# Mutating a helical minibinder against a VRR-NUC domain protein

The surface covered by the binder combined several β-strands, the loops near them and the side of an α-helix, with aliphatic and aromatic side chains lying among polar ones. It belonged to a VRR-NUC domain-containing protein from the Bacteroidota/Chlorobiota group.

Target sequence: MRESDIQRKILKYLESQGGYAVKVVVANRSGVPDILYCLDGEFWAFEVKSPKGKQSPLQAWNQEQIEKAGGKYFVICSIEEVKQILGEYAKRKGNLQPTPN

Starting binder, 70 residues: SPLTEAERFRRANALALLAWIDAGVQAGRRGNPGRAREIARRLVRFILEEFADVLTPEEIRAAERIVEGQ

All structures and outcomes below came from computational prediction, and none was confirmed by experiment.

At the outset, W20 on the binder's first helix lay against target L36, C38, F43 and I66. The second helix placed I39 and L43 on target F43, and F46 and F51 on target W61, while R35 formed a salt bridge with target E42. Each mutant was compared with the parent sequence, meaning the best design up to that point. Residues belong to the binder unless marked as the target's.

## L43→K

L43→K was predicted to weaken binding. The leucine had rested on target F43, I66 and A69, whereas the lysine mutant could not be placed reliably on the target. These nonpolar neighbors probably offered nothing to repay the cost of burying a charge.

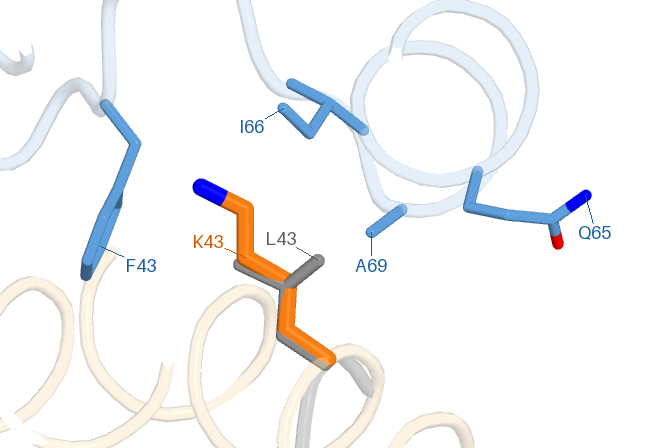
L43→K overlaid on the parent's pose near target F43, Q65, I66 and A69, with the old side chain gray, the new one orange and target residues blue. The close-ups each come from a single predicted structure, whose polar contacts are dashed; a bond that most other predictions lack is treated as absent in the text.

## A36→T + F46→R

The predicted effect of A36→T + F46→R was positive. On the second helix, A36 had only grazed target G41 and F43. Threonine, which offers both a hydroxyl and a methyl group, hydrogen-bonded to the backbone of target G41 and packed against target F43. R46 gave up the phenylalanine's contact with target W61 and lay along target Q65 and K68, close to the latter's like charge. The threonine seemed the likelier source of the gain, although neither mutation was tested alone. This mutant became the parent sequence.

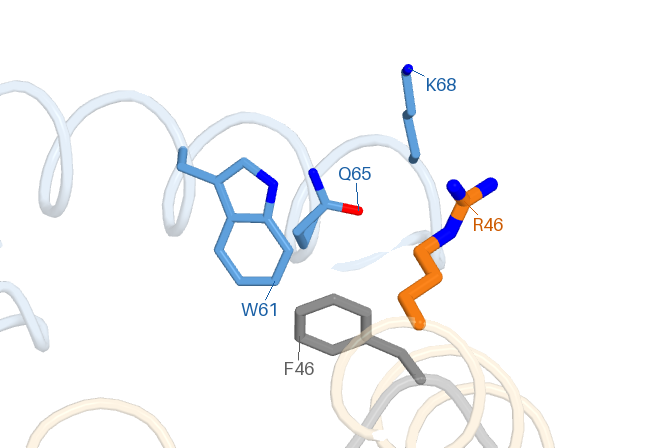
F46→R beside target W61, Q65 and K68.

## I21→V + L43→T + E50→L

I21→V + L43→T + E50→L was far inferior by the score, and no dependable complex emerged. I21 had lightly touched target F43, and E50 had lain against target W61. Shortening L43 to a polar, β-branched residue may have left its nonpolar site underfilled, but the other two mutations could also have contributed.

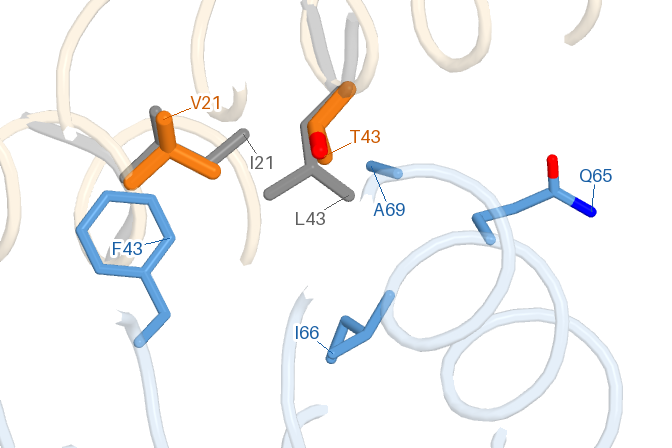
L43→T and I21→V overlaid on the parent's pose near target F43, Q65, I66 and A69.

## L43→W

On its own, L43→W was predicted to weaken binding severely, leaving the binder without a well-defined position. Tryptophan is hydrophobic, but its rigid double ring was probably too large for the space that leucine filled among target F43, Q65, I66 and A69.

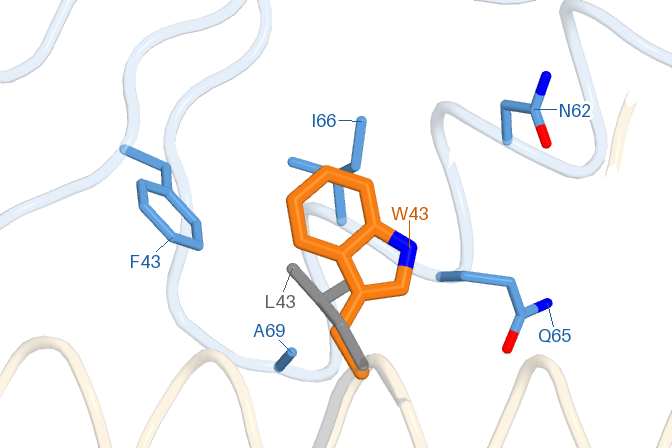
L43→W overlaid on the parent's pose among target F43, N62, Q65, I66 and A69.

## I21→W + R35→N + T36→M

For I21→W + R35→N + T36→M, the predicted effect was strongly negative, and the binding mode became uncertain. Asparagine could not reproduce the salt bridge from R35 to target E42, and methionine lacked the hydroxyl that T36 presented near target G41. Tryptophan also added bulk beside target F43. Any of these might have been responsible.

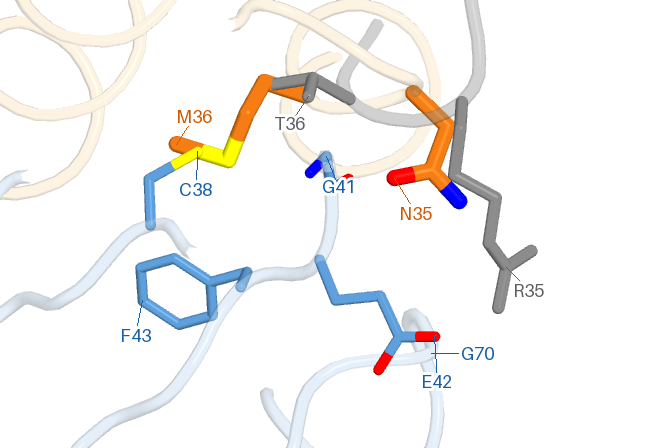
T36→M and R35→N near target C38, G41, E42, F43 and G70.

## I21→L + L43→R + R46→N

I21→L + L43→R + R46→N scored far below the parent sequence and gave no trustworthy arrangement. The mutations altered a marginal contact with target F43 at position 21 and shortened the side chain facing target Q65 and K68 at position 46. Arginine at 43 was the main suspect, since lysine alone had already been unfavorable in that nonpolar site.

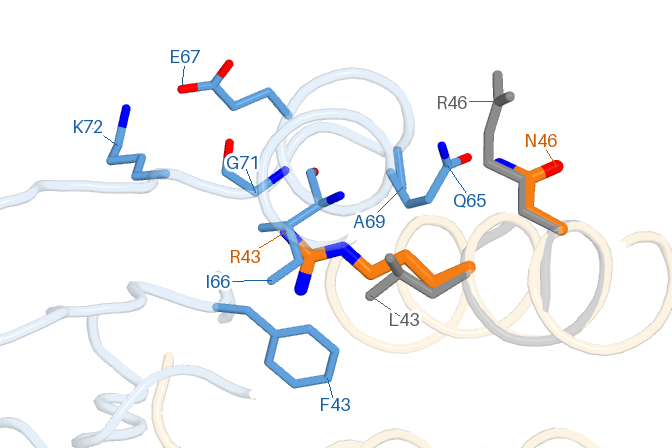
L43→R and R46→N overlaid on the parent's pose near target F43, Q65, I66 and A69.

## G24→S + I60→L

G24→S + I60→L was inferior by the score. G24, on the first helix, had just reached target L36, C38 and F43, and serine made firmer contact with target L36 and F43. Position 60, on the third helix, had no lasting target contact in either form. The added packing did not explain the decline, though a hydroxyl may have been poorly suited to those hydrophobic partners.

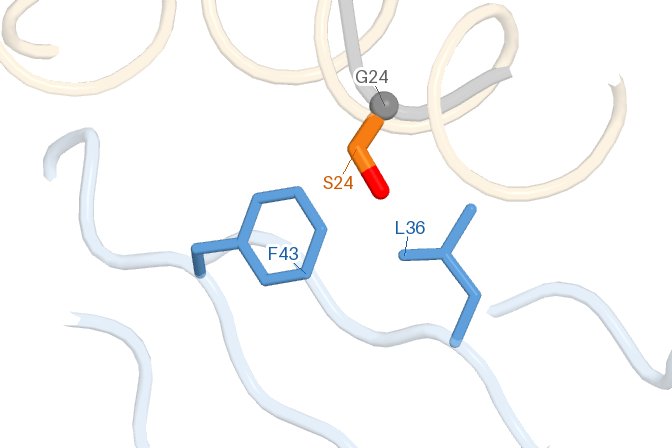
G24→S beside target L36 and F43.

## N13→W + T36→N

Together, N13→W + T36→N were predicted to weaken binding, and the mutant's placement was unreliable. N13, on the first helix, had touched target S30 and L58 and hydrogen-bonded to target N62, a role that a bulky indole would struggle to copy. Asparagine at 36 remained polar but lacked threonine's methyl group for packing near target F43. The two effects could not be separated.

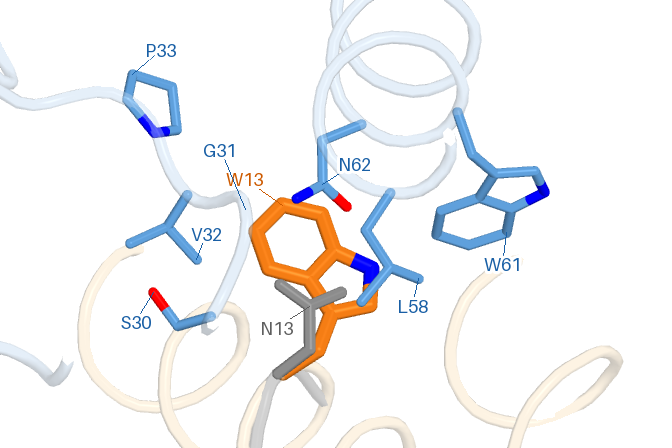
N13→W overlaid on the parent's pose near target S30, V32, L58, W61 and N62.

## E5→I + F9→W + R46→Q

The combination E5→I + F9→W + R46→Q had a negative predicted effect. Position 5 made no consistent target contact before or after. Tryptophan at 9 lay on target R29 instead of target L58, and N13 lost its contact with target S30. Q46 hydrogen-bonded to the backbone of target Q65 and removed the like-charge pairing with target K68, but these apparent benefits were not enough to carry the mutant.

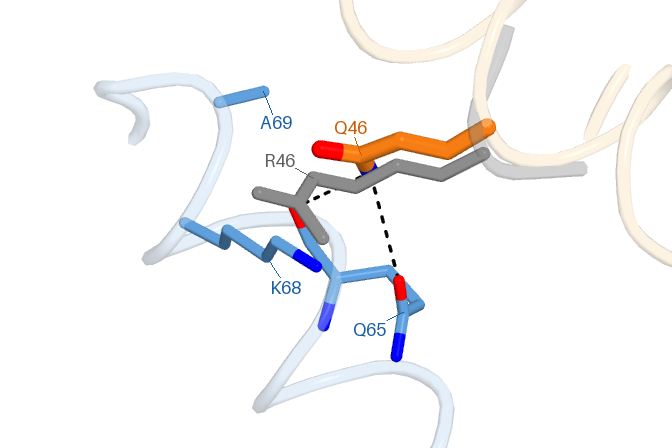
R46→Q beside target Q65, K68 and A69.

## A16→K + A23→S + A40→L

A16→K + A23→S + A40→L was predicted to weaken binding greatly, with no credible complex to inspect. All three alanines had faced hydrophobic target residues: A16 touched target V26, A23 brushed target L36, and A40 sat on target F43. Added charge, polarity or bulk at these sites could each have disrupted the fit.

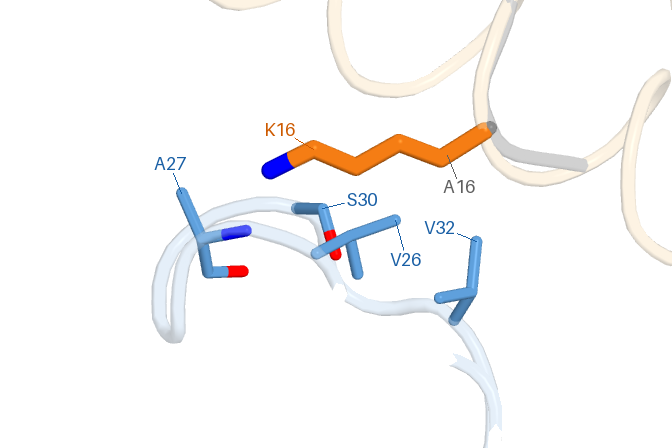
A16→K overlaid on the parent's pose near target V26, A27, S30 and V32.

## F9→D

F9→D proved superior by the score. The phenylalanine, early in the first helix, had packed on target L58, while aspartate held no persistent contact. N13 also lost its packing on target S30, and R46 its packing on target Q65, so the contacts did not account for the gain. A general attraction toward nearby target R29 was one possibility. D9 joined the parent sequence.

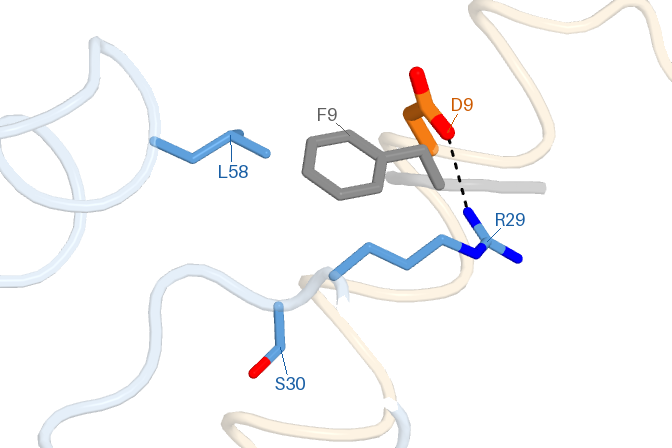
F9→D near target R29, S30 and L58.

## R35→Y

The predicted effect of R35→Y was sharply negative. Tyrosine still packed on target G41, but the salt bridge to target E42 disappeared, as did a hydrogen bond from neighboring T36 to the target G41 backbone. In this pose, a flexible cation apparently suited the acidic loop region much better than a neutral ring.

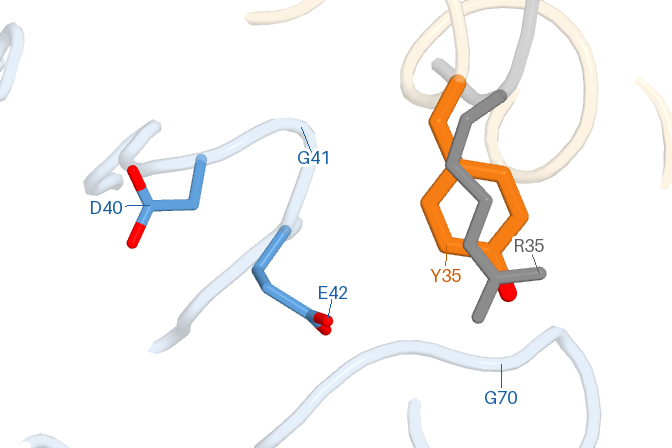
R35→Y near target D40, G41, E42 and G70.

## A16→V

A16→V was predicted to strengthen binding. Alanine had touched target V26 and V32, and valine kept both while also reaching target V24. Its two extra methyl groups plausibly filled this hydrophobic patch more completely. Elsewhere, W20 lost contact with target V24, P33 and A45, but R35 gained packing on target E42 and a hydrogen bond to the target G70 backbone, and R46 returned to target Q65. V16 was carried into the parent sequence.

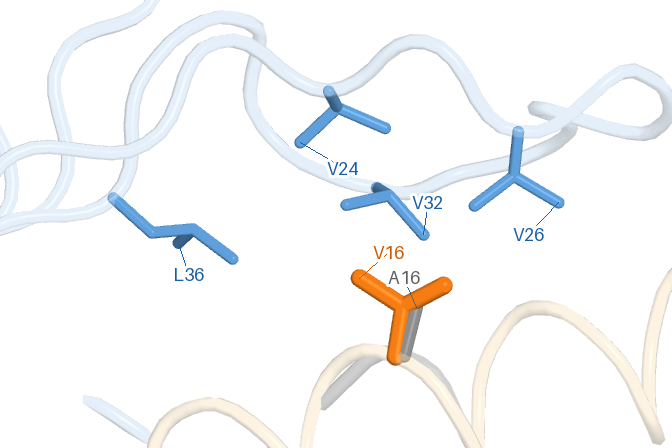
A16→V among target V24, V26, V32 and L36, with the old binder overlaid on the new pose.

## L17→V

L17→V was markedly inferior by the score. Leucine, on the first helix, had only skimmed target P33 and N62, and valine made a similarly faint contact with target V32. Such small local differences hardly explained so large a loss. However, R35 lost its hydrogen bond to target G70 and F51 left target L58, suggesting that the shorter, β-branched side chain changed how the helices sat.

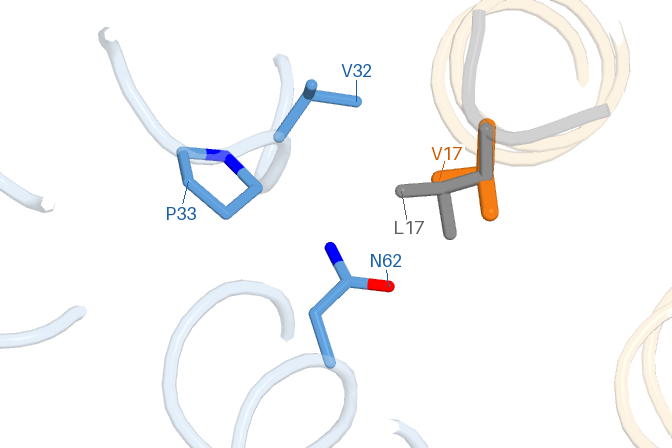
L17→V near target V32, P33 and N62.

## D9→T + W20→K + T36→Y

With D9→T + W20→K + T36→Y, predicted binding weakened drastically and no convincing pose remained. W20 had packed on target L36, F43 and I66 and hydrogen-bonded to the backbone of target Y37, so lysine replaced a central aromatic group with a charge. That was a likely cause, although the mutant also lost the acid at position 9 and put a large ring in the place of T36 beside target G41.

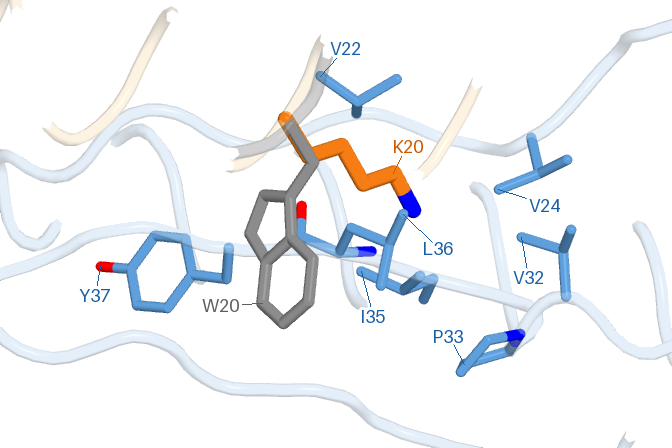
W20→K overlaid on the parent's pose near target V22, V24, V32, L36 and Y37.

## I39→V + R46→F + F51→K

I39→V + R46→F + F51→K had a positive predicted effect. V39 kept the isoleucine's contacts with target F43 and G70 but not with target A69. The restored F46 traded arginine's hydrogen bond to target Q65 for packing across target W61, N62 and Q65. K51 left the phenylalanine's site on target L58 and W61 and only grazed target V32.

The pose shifted as well. D9 formed a salt bridge with target R29, N13 switched its hydrogen bond from target N62 to target S30, V16 exchanged target V32 for target V22, and W20 left target I66. No single mutation could be credited, and all three were kept.

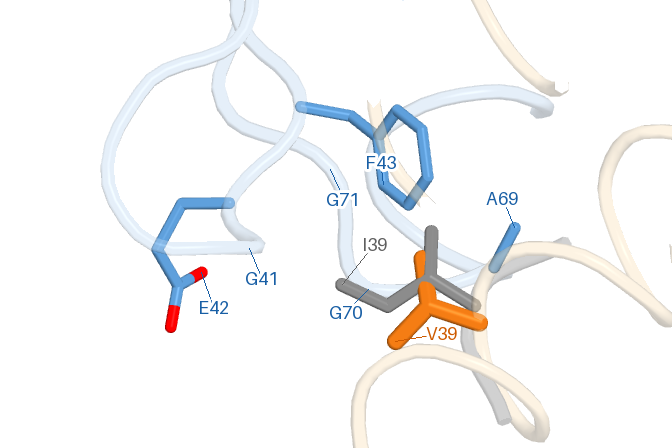
I39→V near target G41, E42, F43, A69 and G70.

## The resulting design

This last mutant was the best design, far superior to the start by the score, and its interface was predicted with confidence. Its net mutations were F9→D + A16→V + A36→T + I39→V + F51→K.

Final binder: SPLTEAERDRRANALVLLAWIDAGVQAGRRGNPGRTREVARRLVRFILEEKADVLTPEEIRAAERIVEGQ

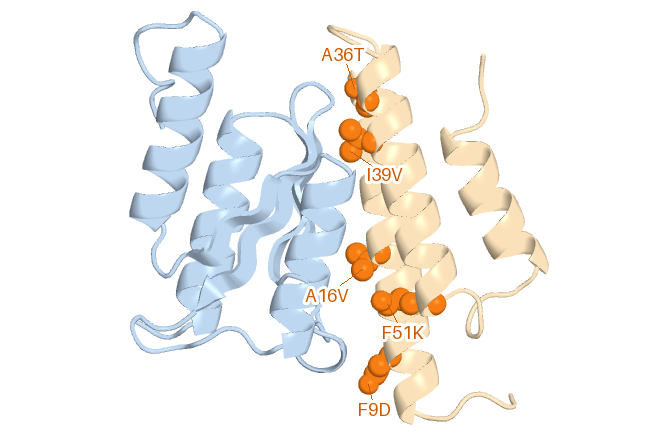
The final complex, with the target pale blue, the binder pale orange and side chains that differ from the start shown as orange spheres.

## What the target wants from a binder

The predictions favored a hydrophobic center built around target L36 and F43. W20 covered both and hydrogen-bonded to the target Y37 backbone, while I21, V39, A40 and L43 also surrounded target F43. Leucine was preferred at 43, where every mutant with a charged, smaller polar or bulky aromatic residue fared worse. On the first helix, the preference was for valine over alanine at 16, against the target's strand valines, and for leucine over valine at 17.

Around this center, the best design paired polar groups with specific partners: D9 with target R29, N13 with target S30, and T36 and R42 with the backbone of target G41 and A69, respectively. Arginine was favored over tyrosine at 35, although its salt bridge was not among the final contacts. F46 and E50 covered target W61, but the evidence for phenylalanine at 46 came only from combined mutations.

The predictions argued against placing charge on the hydrophobic center, crowding position 43 or shortening L17. They also cautioned against choosing side chains for contact alone, since removing the ring at position 9 was favorable even though it gave up packing.